# Mutations in a minibinder against a Streptomyces STAS domain-containing protein

Target, a STAS domain-containing protein from Streptomyces: MTSHSSHSAAESLPVVCLRGEYDLDNLAALQAQIEAVIAAHGRVVLDASGITFADSTFLGAIIDVHRRTDLRVADPSPMVARLLDLVGINTFLRIYPTVDDALAATTPITGPTS

Starting binder, 74 residues: SQEAKEALHVFMFHRLLKNLKKDFPDIYEKYKDQIEEVLKKIKEGKVSEVFPKLPRLLSNLFRAVFKKEAAENQ

Predicted structure:
Amino acid sequence: MTSHSSHSAAESLPVVCLRGEYDLDNLAALQAQIEAVIAAHGRVVLDASGITFADSTFLGAIIDVHRRTDLRVADPSPMVARLLDLVGINTFLRIYPTVDDALAATTPITGPTS
Amino acid sequence: SQEAKEALHVFMFHRLLKNLKKDFPDIYEKYKDQIEEVLKKIKEGKVSEVFPKLPRLLSNLFRAVFKKEAAENQ
């Protein structure tokens, strides 16, 4: 009777799906979407599988969110993974091979006491 | 804050330059004048003066790397 897509949690999930190119001119729409998810859920997972290009302004915005909130990056395209490595910020971010892994992961090592 | 964004972009710039010199020296040389202009301003403590230029330069460098790799994969 219930849907077996197993994503009833997807309707409540703090996931932002990214697609296409992100640069200086279209970053504001992305930031608004991310902030809305953070406002609703207190955290965000970025599904990076659809990104075909991203610039340093995108990377800067992602780091800014990471510093303020529990942000995780899932399924980065080869392009995104290479960008993160070239500029040396992959070690700052929590990156996961899949959205499911990112959702299941435990609180960051600097997380709050329980 | 704008200062935190500037510091991050400077960090990314220096890391990218290290990797370009090592792995993509032809791209480094192609953009050398723009790179040196930005580096000079950073050394003078004038990061805010280069901030609009720096993200654009990084974007151009990113695109150049990926164009070269796409051509090599074809």

The target site combined hydrophobic residues, including F53, L59, I63, M79, L83, L86 and V87, with polar ones such as E21, D55, S56 and R82. The binder faced it with helices 1 and 3. All structures and changes in binding described here were predicted, not measured.

Each mutant was made from, and compared with, the working design, the best so far. Mutations always refer to the binder.

## L8S and L16K

In helix 1, L8 rested against target G60 and I63, and L16 against target V87. Predicted affinity decreased sharply, and no reliable bound structure emerged. Placing a hydroxyl and a charge against nonpolar surface probably disrupted the helix's fit.

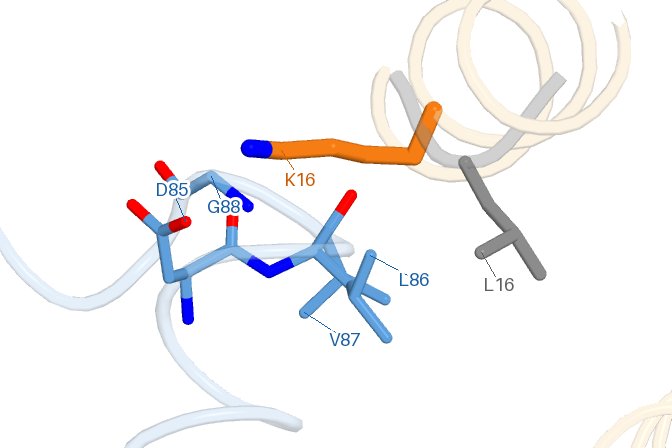
L16K near target L86 and V87, overlaid on the earlier design's pose, with the old side chain gray, the new one orange and target residues blue. Each close-up shows one of several predicted models, with close polar atoms joined by dashes; the text counts only contacts that most of the models share.

## L8A and F62A

L8 met target G60 and I63, while F62, in helix 3, lay against target F53, D55, S56, L59, L83 and V87. The mutant scored below the working design. A8 only grazed I63, and A62 only F53 and L83, suggesting that methyl groups left hydrophobic surface uncovered.

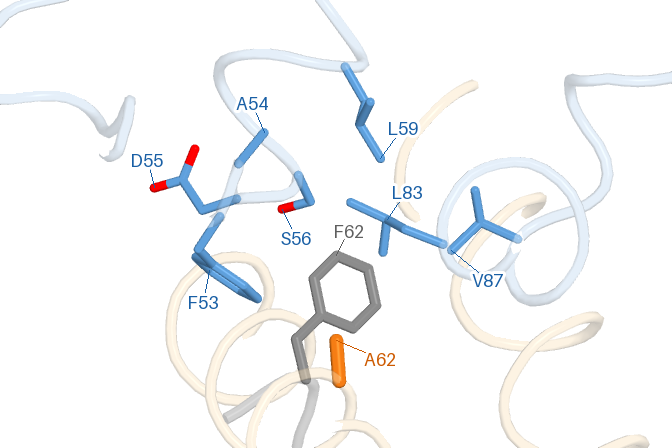
F62A with target F53, L59, L83 and V87.

## R15N and P55K

R15, in helix 1, contacted target V87, and P55, in helix 3, skimmed target S56 and T57. The predicted effect was positive, and both mutations were kept. N15 added target G88, while K55 remained marginal. Removing a charge beside V87 or a proline from a helix may have helped.

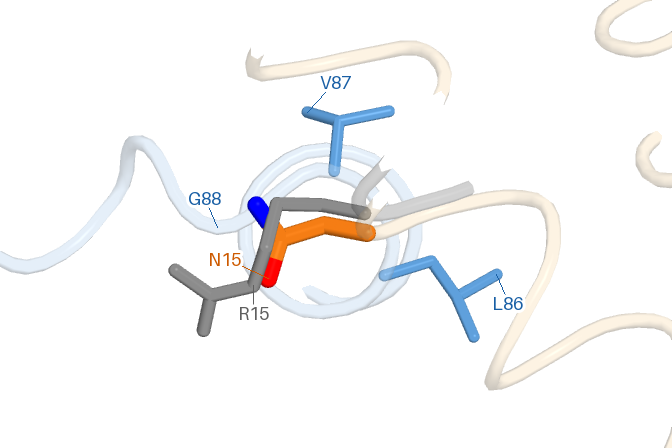
R15N with target L86, V87 and G88.

## V65I and A70V

In helix 3, V65 brushed target L86 and A70 brushed target M79. Predicted affinity was essentially unchanged, and neither mutation was kept. I65 engaged L86 more fully, but V70 found no stable partner and binder L8 lost target G60, so gains and losses may have cancelled.

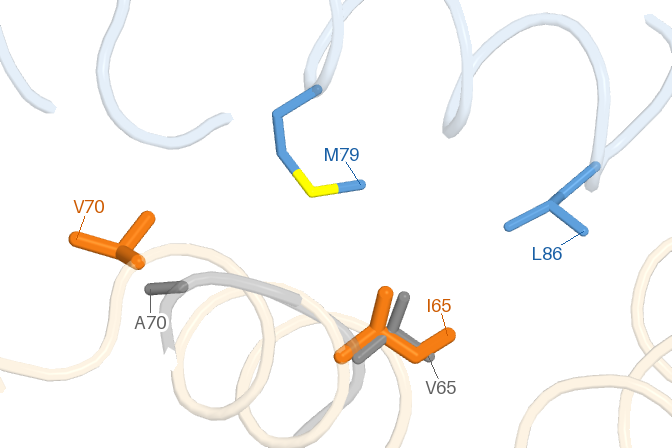
V65I and A70V with target M79 and L86.

## R63Q and V65N

R63, in helix 3, formed salt bridges with target E21 and D23 and leaned on target F53; V65 grazed target L86. The mutant scored far below the working design. Q63 kept F53 but not the bridges, a likely cost of losing the charge, and polar N65 stayed marginal. Binder M12 also lost target L59, and binder F66 lost target L83.

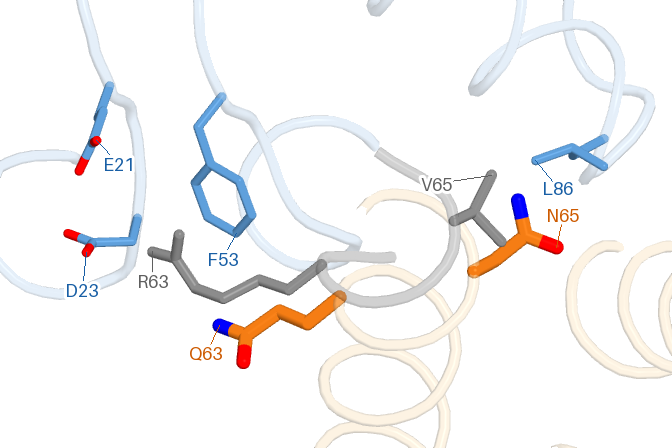
R63Q and V65N with target E21, D23, F53 and L86.

## K55I and F66L

K55 skimmed target S56 and T57, while F66, in helix 3, covered target F53, M79, V80 and L83. Predicted affinity increased, and this mutant became the working design. I55 settled against T57, plausibly because a branched hydrocarbon suits threonine's methyl group. L66 retained all its partners except V80, so a ring appeared dispensable there.

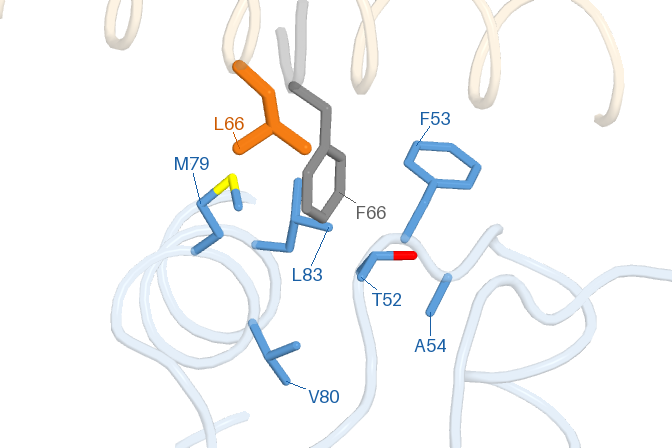
F66L with target F53, M79, V80 and L83.

## N15H and L58Q

N15 touched target V87, and L58, in helix 3, touched target S56. The predicted effect was strongly negative. H15 reached V87 and G88 and Q58 still met S56, but binder H9 lost its hydrogen bond to S56 and binder L8 left target G60. A partly buried amide at 58 or a bulkier ring at 15 may have displaced helix 1.

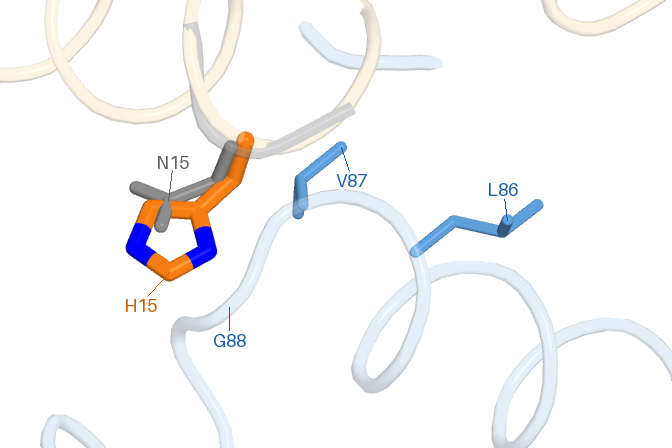
N15H with target L86, V87 and G88.

## L8Q and F62I

L8 spanned target G60 and I63, and F62 covered the hydrophobic patch around target L59. Predicted affinity decreased steeply. Q8 kept only I63, and I62 only target L83 and V87. Binder M12 gained I63, but binder H9 lost its bond to target S56. Isoleucine probably could not reproduce the ring's broad, flat surface.

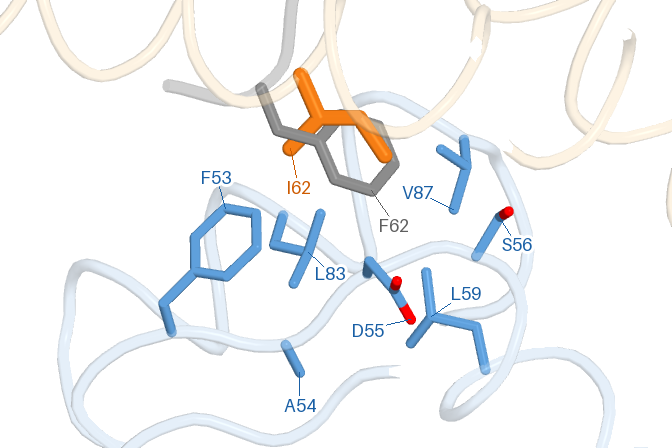
F62I with target F53, L59, L83 and V87.

## L16W and R63K

The backbone of L16 was hydrogen-bonded to that of target L86; R63 paired with target E21 and contacted target F53. This mutant scored far below the working design and gave no dependable pose. Tryptophan may have crowded the close backbone approach, and lysine, though positive, lacks arginine's flat guanidinium group.

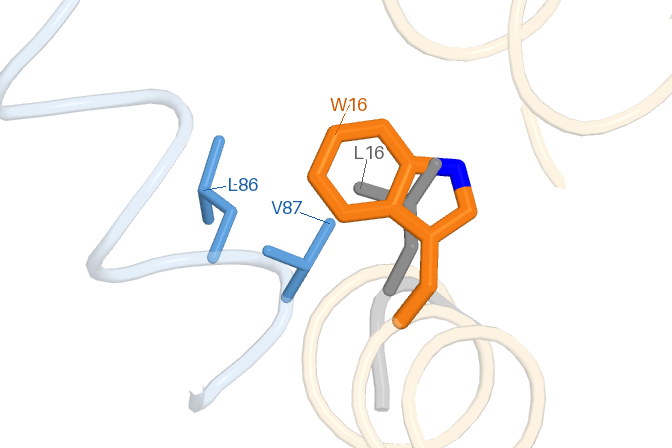
L16W with target L86 and V87.

## M12V and F62L

M12, in helix 1, reached target S56, L59, V87 and I89, several of them shared with F62. A large decrease in predicted affinity followed. V12 retained only V87 and L62 only target D55, while binder H9 lost its bond to S56. The shorter side chains likely left the center of the interface poorly filled.

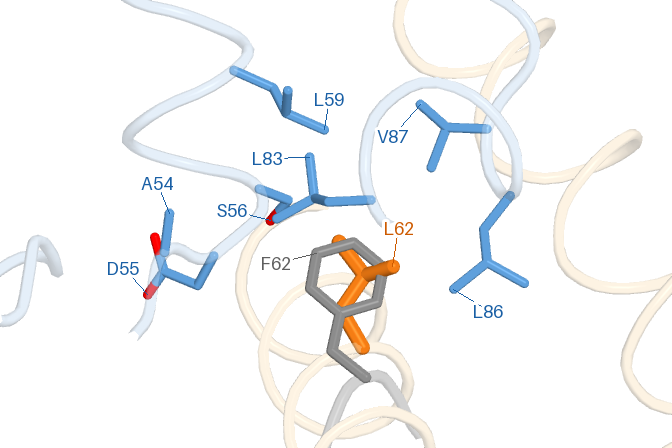
F62L with target D55, L59, L83 and V87.

## F24H and L58M

F24, in a loop, brushed target R82, and L58 rested on target S56. The mutant scored above the working design and replaced it. Both new residues kept these contacts. Elsewhere, binder D23 gained a salt bridge to R82 and binder L16 closed against target L86, while binder M12 lost target L59 and binder N19 lost its packing against L86. These indirect shifts might explain the gain, but neither mutation could be credited alone.

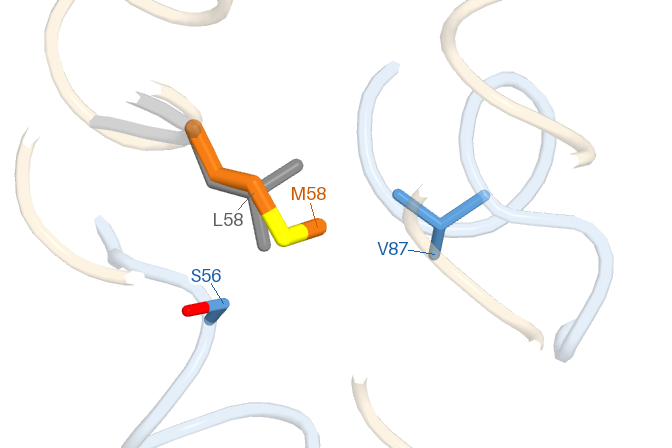
L58M with target S56 and V87.

## L8I and F62I

L8 still met target G60 and I63, and F62 retained its broad patch. The predicted effect was strongly negative. I8 lost G60, and I62 held only target F53, S56 and L83. Binder M12 regained target L59, but binder H9 lost its bond to S56 and binder L66 lost L83. Shape apparently mattered beyond hydrophobicity, as the paired alanines had cost less against their own parent.

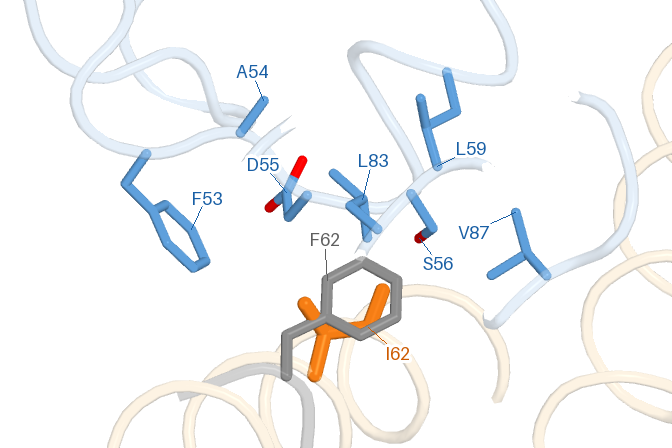
F62I with target F53, S56, L59 and L83.

## S59Q and R63N

S59, in helix 3, grazed target F53 and D55, while R63 bridged to target E21 and lay against F53. Predicted affinity decreased. Q59 engaged F53 and D55 more closely, but N63 lost the bridge and scarcely reached F53, which binder F62 and L66 also lost. Glutamine's added contact apparently could not offset these losses.

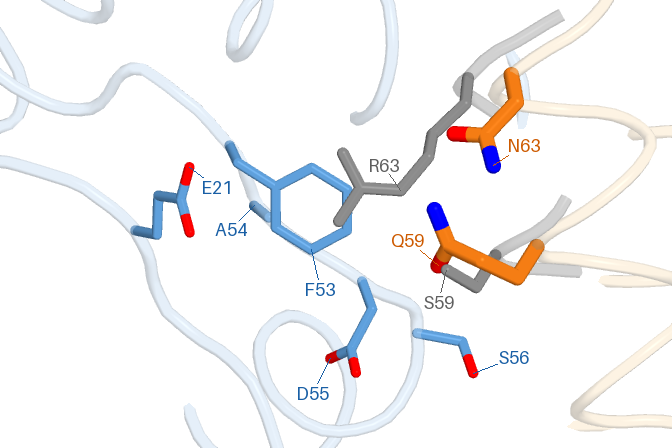
S59Q and R63N with target E21, F53 and D55.

## I55A and E69D

I55 contacted target T57, and E69, in helix 3, formed a salt bridge with target R82. The mutant scored below the working design. A55 left T57 and only brushed target S56. D69 kept its bridge, but binder D23 lost its own to R82, while binder M12 regained target L59. The lost T57 contact and reduced pairing with R82 were both plausible causes.

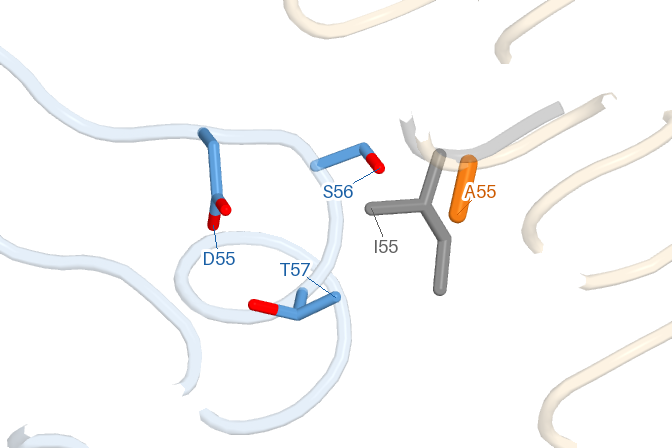
I55A with target D55, S56 and T57.

## I55S and E69K

I55 leaned on target T57, and E69 paired with target R82. Here the predicted effect was negative and large. S55 scarcely reached T57, K69 put a positive charge beside R82, and binder D23 lost its bridge. Repulsion probably explained why this pair fared worse than I55A with E69D.

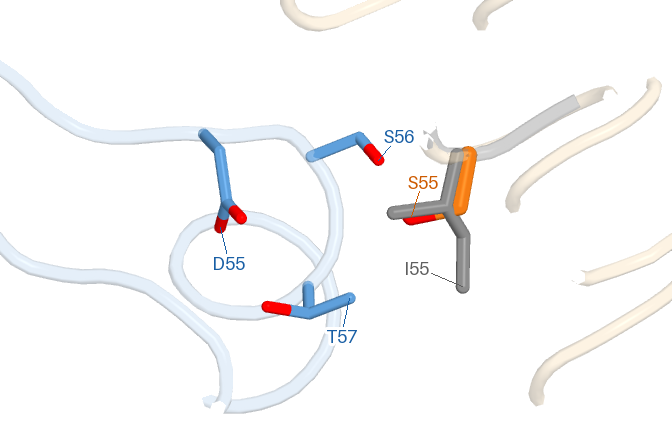
I55S with target D55, S56 and T57.

## I55L and L66W

I55 met target T57, and L66 lay against target F53, M79 and L83. Predicted affinity decreased. L55 kept T57, whereas W66 swapped F53 and L83 for target P78 and R82. Helix 1 gained contacts with target L59, I89 and F92, but binder L8 lost target G60, binder H9 its bond to target S56, and binder F62 target D55. The indole was probably too bulky and shifted the binder.

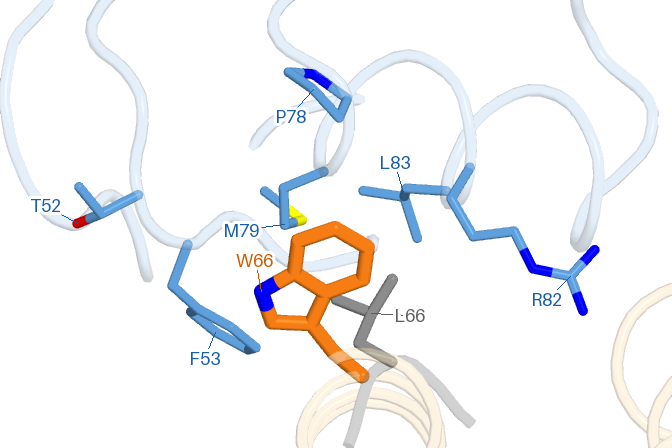
L66W with target F53, P78, M79, R82 and L83.

## The final design

The best design carried R15N, F24H, P55I (by way of lysine), L58M and F66L. It scored far above the starting binder, with a confidently predicted interface.

Final sequence: SQEAKEALHVFMFHNLLKNLKKDHPDIYEKYKDQIEEVLKKIKEGKVSEVFPKLIRLMSNLFRAVLKKEAAENQ

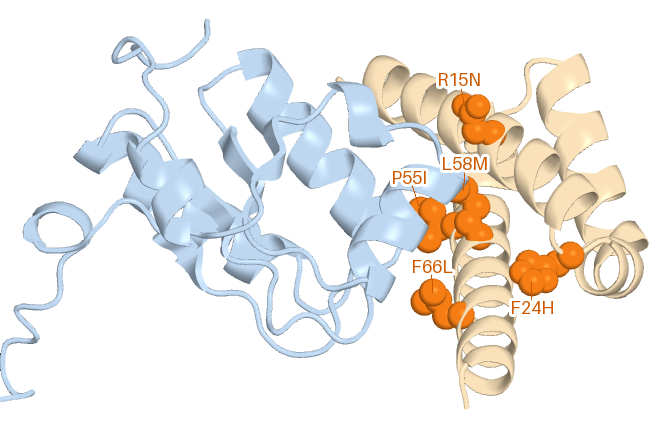
The final complex, with the target pale blue, the binder pale orange and side chains differing from the start as orange spheres.

## What the predictions favor

Because mutations came in pairs, preferences at single positions remain inferences. The predictions favored a hydrophobic center, with binder F62 covering target F53, L59, L83 and V87, and binder L8, M12 and L16 meeting target I63, I89 and L86, respectively. Medium-sized nonpolar side chains suited the surroundings: binder I55 at target T57, M58 at target S56 and L66 at target M79.

Favored polar features were binder H9 bonded to target S56, a compact, neutral binder N15 beside target V87, binder R63 paired with target E21, and binder D23 and E69 paired with target R82. The predictions argued against replacing binder F62 or R63 even conservatively, small or polar residues at binder positions 8 and 12, tryptophan at 16 or 66, and positive charge at 16 or 69.